The binder covered a mixed surface on a bacterial monooxygenase, where a short helical stretch lay beside several strands and their connecting loops. Hydrophobic side chains shared this face with charged ones, many of them arginines.

Target sequence: MTAGPSSFDAVGPVLETGEVGRAIAEAIQKRHAGAQVLDRGAYLRVFVPGRCVVRTADVEELLGRPLDLPGDLERVMPSFKGTLTIDPRGDEIVWAFRERR

Starting design, a 91-residue minibinder: QEVIFNESLFPPDASDEEFYIPYRLKKDGTITARSPKGKKYELAKGSSKNKRIVKRLAKKHPDVQFEAGKNYVYVAMPRKVFLELIKLLKQ

Structure prediction before any mutation:
Amino acid sequence: MTAGPSSFDAVGPVLETGEVGRAIAEAIQKRHAGAQVLDRGAYLRVFVPGRCVVRTADVEELLGRPLDLPGDLERVMPSFKGTLTIDPRGDEIVWAFRERR
Amino acid sequence: QEVIFNESLFPPDASDEEFYIPYRLKKDGTITARSPKGKKYELAKGSSKNKRIVKRLAKKHPDVQFEAGKNYVYVAMPRKVFLELIKLLKQ
Repeated sequence: MTAGPSSFDAVGPVLETGEVGRAIAEAIQKRHAGAQVLDRGAYLRVFVPGRCVVRTADVEELLGRPLDLPGDLERVMPSFKGTLTIDPRGDEIVWAFRERR
Repeated sequence: QEVIFNESLFPPDASDEEFYIPYRLKKDGTITARSPKGKKYELAKGSSKNKRIVKRLAKKHPDVQFEAGKNYVYVAMPRKVFLELIKLLKQ
């Protein structure tokens, strides 16, 4: 497949390239077979059809340290596609496709 | 009112209007955001005008997203709505 999201329902974060951003992208790729990651040097564009789910524990395992939500995500995510939901306990982050009205 | 913003701060391929730009709206009306390189910047100094503008745009654009924080509201606007916010803040 060529670079860039081809799905009308593609969702996910734009992440600053760095330790945290790469860990989030890797966690997404491990969980979602349909994930596309586009490396633009300074940032990563990560897209999943329909629903992109990240469990905090998966990212923490990759980092080897705790992830503090929402702060650590806010620090590395300048933009995103879809509807963003962060679980109140900070265990899960979701970007989901929502039909526009 | 002075607003620090330049469209070149967006990632080069984030022109898709479906992308959301997140920012914080504080109790005093201060708006802060992150650049694509992750640096925090103060988009607009605190003013009650800022809250009214955000509220008005959110009413006009029901796809604007909100998450409550302790001392701030985390707001995400589609790119074109965010650009409209910038224009209104500069007035």

Every structure and outcome here came from prediction, and none from experiment. Each mutation was made in the baseline, the best design up to that point. The starting design could not be placed on the target with confidence.

## Trial 1: Asp13 to Pro

Binder Asp13, a loop residue with no reliable contacts to assign, became proline. The variant ranked level with the start, which remained the baseline. Its placement was still uncertain, so any stiffening of the loop brought no visible benefit.

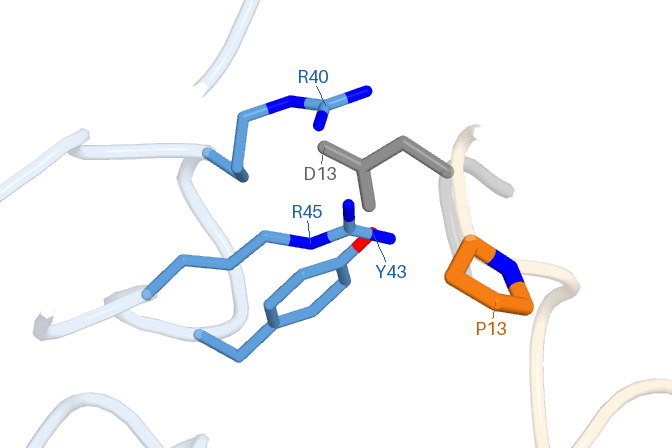
Asp13 to Pro, with the old side chain in gray, the new one in orange, and target Arg40, Tyr43 and Arg45 in blue. In every panel, a dashed line is a polar contact in that particular model; the text follows the consensus of the predictions, so the two can differ.

## Trial 2: Pro22 to Phe

Pro22, in the binder's first strand and likewise without assignable partners, became phenylalanine. Predicted affinity rose sharply, and this became the baseline.

The binder now had a defined pose. Its new ring lay among target Leu73, Glu74, Met77, Phe80 and Leu84, and its backbone hydrogen-bonded to that of target Pro78. The ring probably filled a largely hydrophobic patch between helix and strand. Removing proline, which lacks an amide hydrogen, may also have helped backbone pairing.

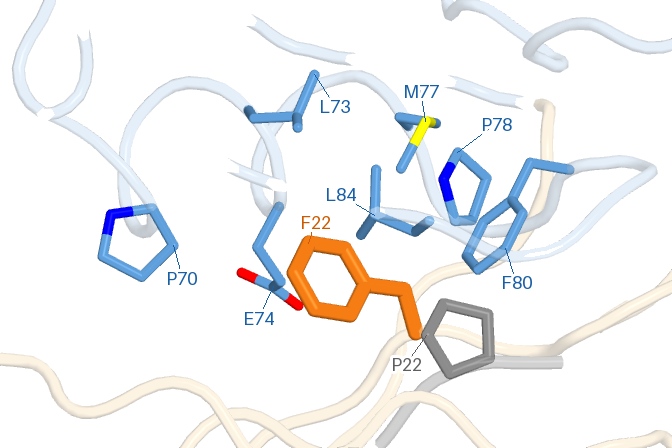
Pro22 to Phe, with target Leu73, Met77, Pro78, Phe80 and Leu84.

## Trial 3: Arg24 to His

Further along that strand, Arg24 formed a salt bridge with target Glu74 while sitting near the like charge of target Arg75. With histidine in its place, the design ranked lower and was dropped.

His24 only grazed Glu74. Binder Tyr20, Phe22 and Glu67 lost touch with target Thr83, Leu73 and Pro70, respectively, although binder Gln65 picked up Thr83. The shorter, mostly neutral histidine apparently gave up more in the salt bridge than it saved in repulsion.

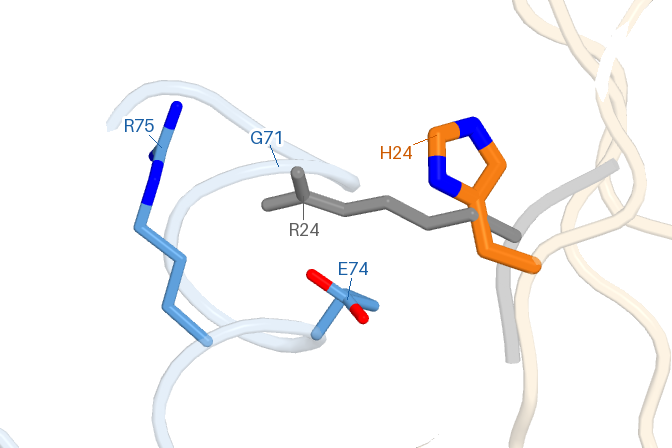
Arg24 to His, with target Gly71, Glu74 and Arg75.

## Trial 4: Glu67 to Asp

Glu67, on the binder's fourth strand, rested against target Pro70. Shortening it to aspartate was expected to reduce affinity, so the baseline stood. Asp67 still reached Pro70, while a hydrogen bond from the backbone of binder Pro62 to target Arg98 disappeared. The local contacts did not explain the decline.

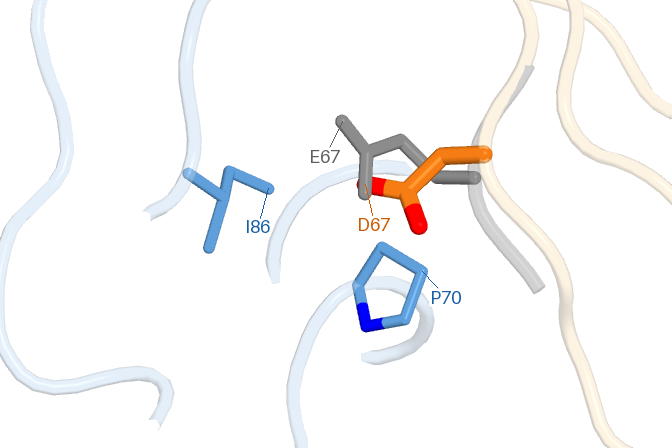
Glu67 to Asp, with target Pro70 and Ile86.

## Trial 5: Phe22 to Leu

Binder Phe22, nestled among target Leu73, Glu74, Met77, Phe80 and Leu84, became leucine. The variant scored far below the baseline and was discarded. The binder could no longer be placed reliably, suggesting that hydrophobicity alone was insufficient and that the patch needed the ring's size or flat shape.

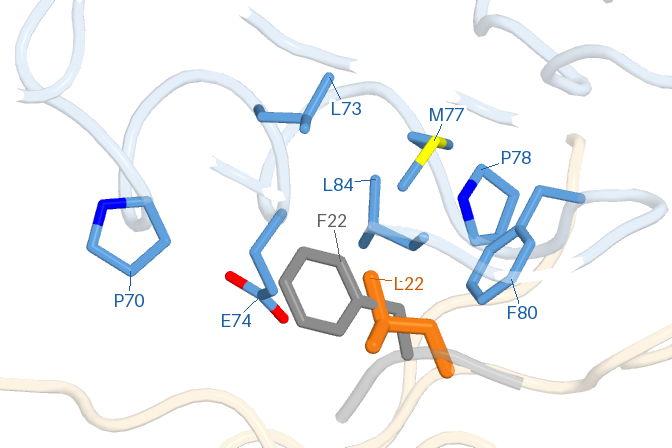
Phe22 to Leu, with target Leu73, Glu74, Met77, Phe80 and Leu84.

## Trial 6: Gly38 to Lys

Gly38, in the binder's third strand, just brushed target Glu16. Lysine there left the ranking about the same and was not kept.

Lys38 found no lasting partner. Binder Arg34 gained contacts with target Glu74 and the Arg75 backbone, and binder Pro36 with target Pro78, while contacts with target Thr83, Ala42 and Arg98 were lost. These shifts may have cancelled out.

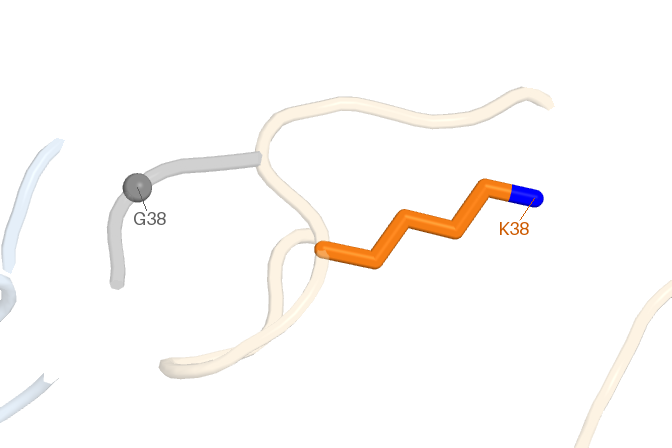
Gly38 to Lys, with the old binder laid onto the new pose and no target residue near enough to draw.

## Trial 7: Glu67 to Phe

Binder Glu67, still lying against target Pro70, became phenylalanine. This design ranked higher and took over as the baseline.

The ring kept Pro70 and also reached target Leu84 and Ile86, a nonpolar group that probably suited it better than a carboxylate. The bond between binder Pro62 and target Arg98 vanished here too, so its loss did not by itself dictate a lower rank.

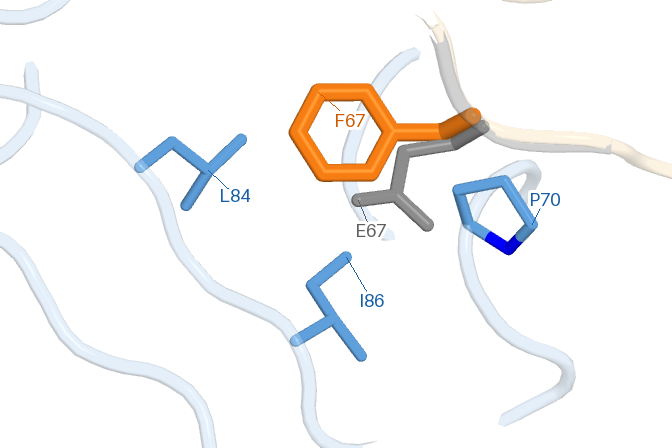
Glu67 to Phe, with target Pro70, Leu84 and Ile86.

## Trial 8: Asp63 to Glu

Asp63, in a binder loop touching target Arg98, was lengthened to glutamate. Predicted affinity held steady, and the baseline stayed. Glu63 offered the same charge to the same neighbor. Elsewhere, binder Lys70 gained a salt bridge to target Asp68 as binder Asp16 lost one to target Lys81, plausibly an even trade.

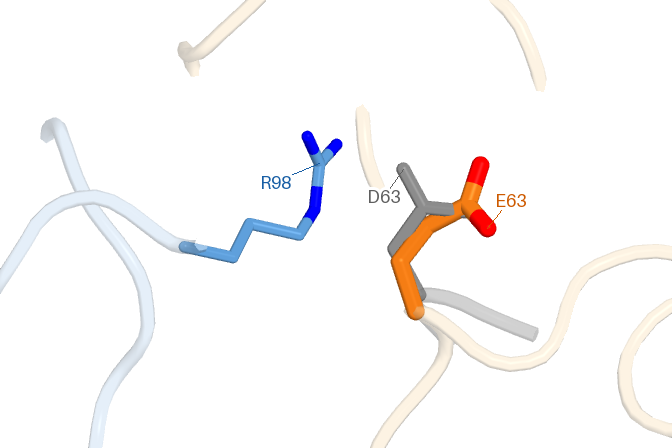
Asp63 to Glu, with target Arg98.

## Trial 9: Arg24 to His

Binder Arg24, still paired with target Glu74, was again changed to histidine, now with Phe67 present. It scored below the baseline, and arginine stayed.

Once more, histidine hardly reached Glu74. New hydrogen bonds, between the backbones of binder Glu18 and target Gly82 and from binder Tyr20 to target Thr83, evidently did not compensate. The repeat strengthened the case for the salt bridge.

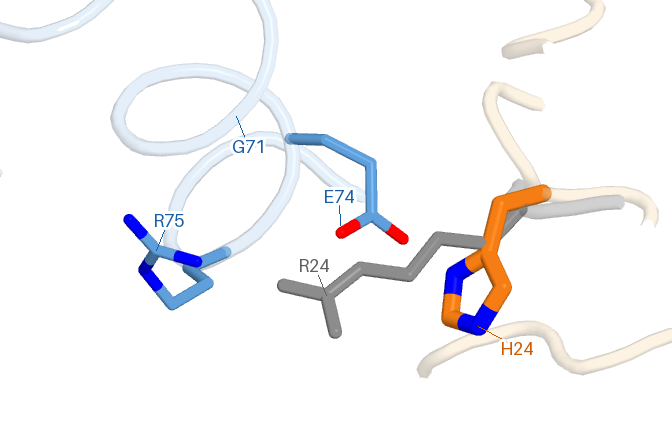
Arg24 to His, beside target Gly71, Glu74 and Arg75.

## Trial 10: Lys37 to Arg

Binder Lys37, a loop residue leaning on target Ala42, became arginine. The ranking hardly moved, and lysine was retained. Arg37 met the same alanine, which offered no charge to pair with. The salt bridge from binder Asp16 to target Lys81 dropped out at no evident cost.

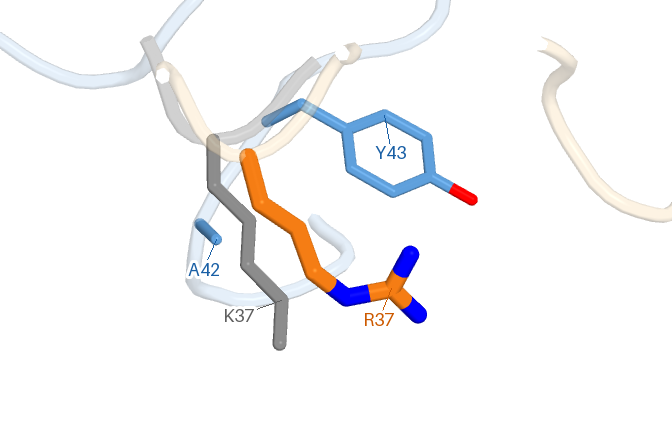
Lys37 to Arg, with target Ala42 and Tyr43.

## Trial 11: Phe19 to Tyr

Phe19, in the loop before the binder's first strand, touched target Arg45, Phe80 and Lys81. Tyrosine scored on a par with it and was not adopted.

Tyr19 kept Phe80 and Lys81, reached target Val14 and hydrogen-bonded to Arg45, which binder Asp13 now also pressed against. The new bond may only have repaid the cost of taking the hydroxyl out of water.

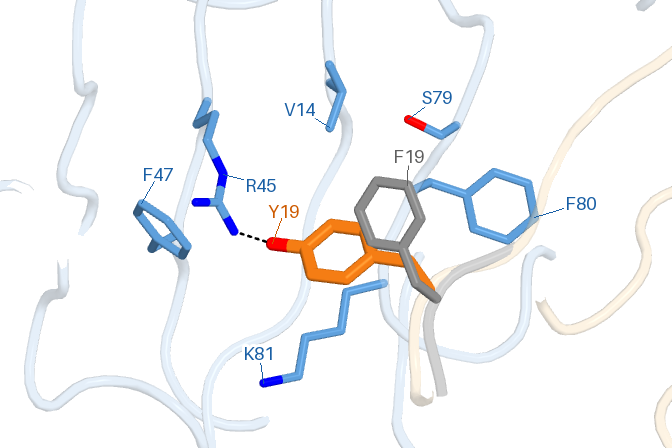
Phe19 to Tyr, with target Val14, Arg45, Phe80 and Lys81.

## Trial 12: Phe22 to Ile

Binder Phe22, in its patch between the target's helix and strand, became isoleucine. Predicted affinity fell, and phenylalanine stayed.

Ile22 preserved the backbone hydrogen bond to target Pro78 and touched both that residue and Glu74, but lost Leu73, Met77, Phe80 and Leu84. A beta-branched residue suits a strand, yet this one seemed too short to fill the patch.

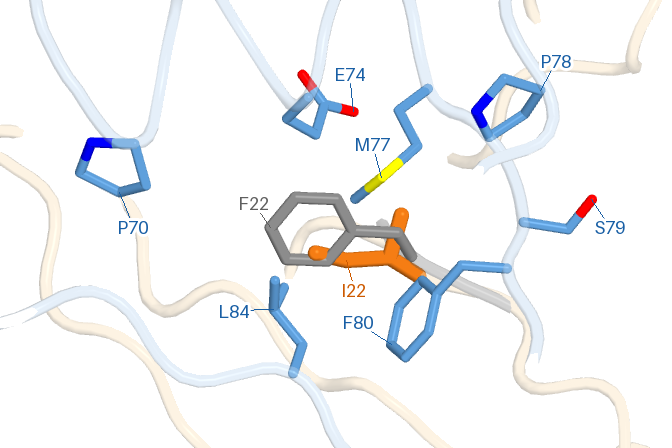
Phe22 to Ile, with target Glu74, Met77, Pro78, Phe80 and Leu84.

## Trial 13: Phe67 to Trp

Binder Phe67, spanning target Pro70, Leu84 and Ile86, was enlarged to tryptophan. The two designs ranked alike, leaving the baseline in place. Trp67 held Pro70 and Leu84 but not Ile86, so the extra bulk appeared to be tolerated without being useful.

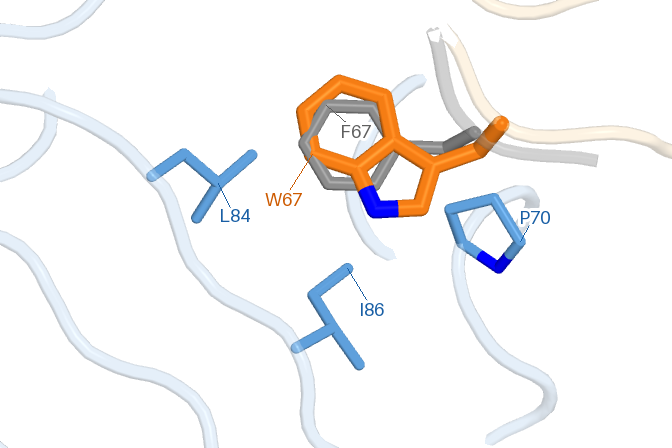
Phe67 to Trp, with target Pro70, Leu84 and Ile86.

## Trial 14: Phe19 to Leu

Binder Phe19, against target Arg45, Phe80 and Lys81, became leucine. The mutation was expected to enhance affinity and was carried into the baseline.

Leu19 settled on target Ser79 and Phe80. Binder Asp13 gave up its salt bridge with target Arg45 and met target Arg40 and Tyr43 instead. The smaller side chain may have let the loop seat better, though the direct and indirect effects could not be separated.

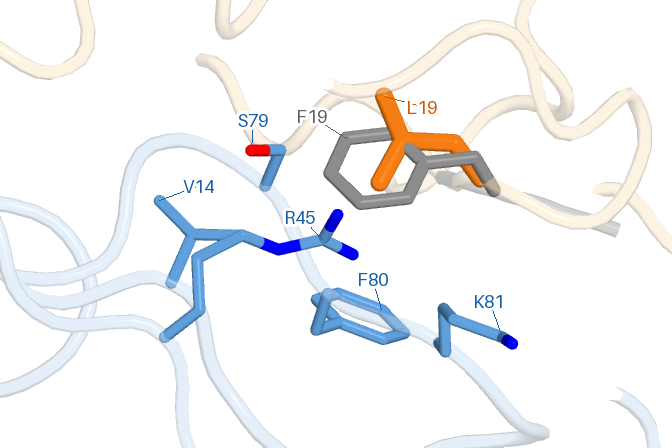
Phe19 to Leu, with target Arg45, Ser79, Phe80 and Lys81.

## Trial 15: Asp16 to Tyr

Asp16, a binder loop residue with no persistent target contact in this baseline, became tyrosine. Predicted affinity was essentially unchanged, and the mutation was left behind. The ring found no stable partner either, presumably remaining in solvent.

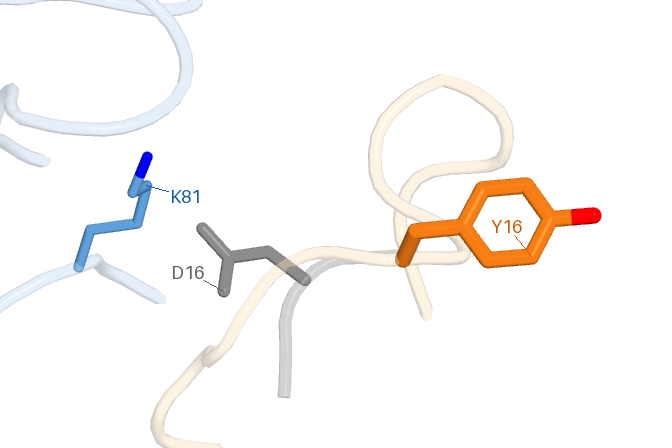
Asp16 to Tyr, with target Lys81.

## Trial 16: Asp16 to Ser

The same unengaged binder Asp16 became serine. The variant scored about even with the baseline, which stood. Ser16 also stayed free of lasting contacts, suggesting that neither size nor charge mattered much here.

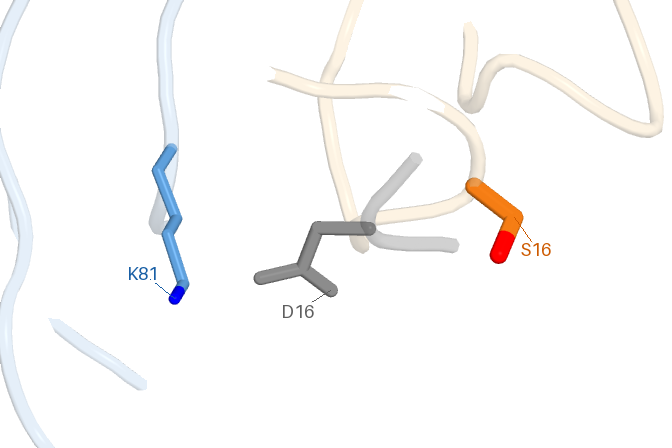
Asp16 to Ser, with target Lys81.

## Trial 17: Phe67 to Tyr

Binder Phe67, on target Pro70, Leu84 and Ile86, became tyrosine. There was no appreciable change in rank, and phenylalanine remained.

Tyr67 kept those neighbors and hydrogen-bonded to the Leu84 backbone, while binder Asp13 regained its salt bridge with target Arg45. The ring seemed to supply the benefit at this position, with polar additions contributing little.

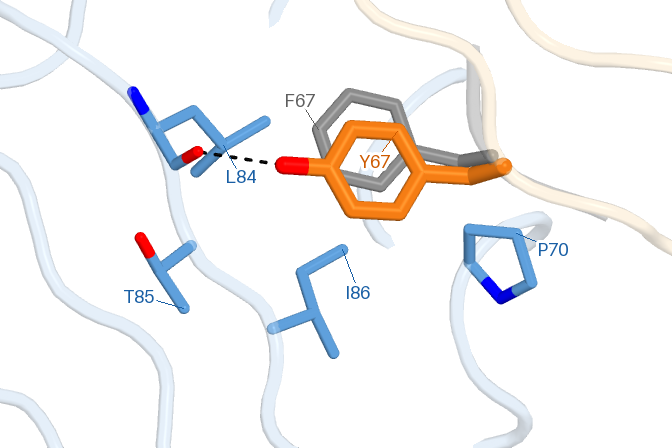
Phe67 to Tyr, with target Pro70, Leu84, Thr85 and Ile86.

## Trial 18: Tyr74 to Trp

Tyr74, on the binder's fifth strand, lay against Pro70, Gly71 and Glu74 of the target helix. With tryptophan there, the design ranked far lower and was rejected.

Trp74 touched the same residues, and binder Pro36 gained target Pro78. However, binder Phe22, Phe67 and Asp13 lost target Leu73, Pro70 and Tyr43, respectively. The larger ring may have wedged against the helix and loosened the packing elsewhere.

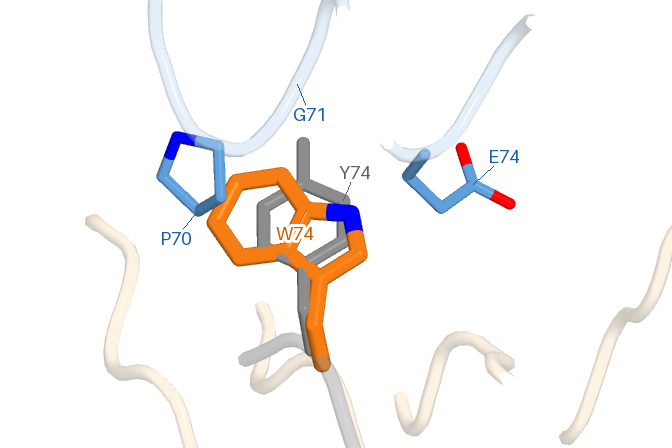
Binder Tyr74 to Trp, with target Pro70, Gly71 and Glu74.

## What the target wanted

The best design combined Pro22 to Phe, Glu67 to Phe and Phe19 to Leu. It ranked far above the start and had a confidently predicted interface.

Final sequence: QEVIFNESLFPPDASDEELYIFYRLKKDGTITARSPKGKKYELAKGSSKNKRIVKRLAKKHPDVQFFAGKNYVYVAMPRKVFLELIKLLKQ

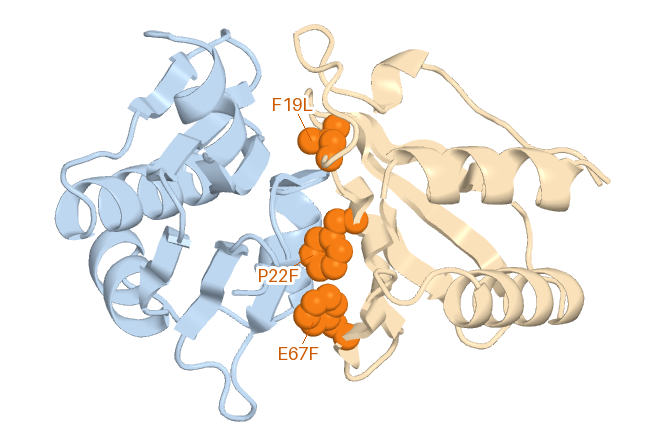
The final complex, with the target in pale blue, the binder in pale orange, and side chains that differ from the start as orange spheres.

Above all, the predictions favored phenylalanine at binder position 22, set among target Leu73, Met77, Phe80 and Leu84. Backbone hydrogen bonds from binder Tyr20 and Phe22 to target Phe80 and Pro78 aligned that strand. They also favored an aromatic ring at position 67 over target Pro70 and Leu84, with phenylalanine, tyrosine and tryptophan about equal. Arginine was preferred at 24, where it reached target Glu74, and leucine outranked the aromatics tried at 19. In the final model, binder Asp13 also engaged target Arg40 and Tyr43, though it was never tested in that pose.

The predictions argued against proline or branched aliphatic residues at binder position 22, histidine at 24, acids at 67 and tryptophan in place of Tyr74. Substitutions at 16, 37, 38 and 63 made little difference, as did extra hydroxyl hydrogen bonds. What they favored was nonpolar side chains sized to each patch, with the salt bridge to target Glu74 preserved.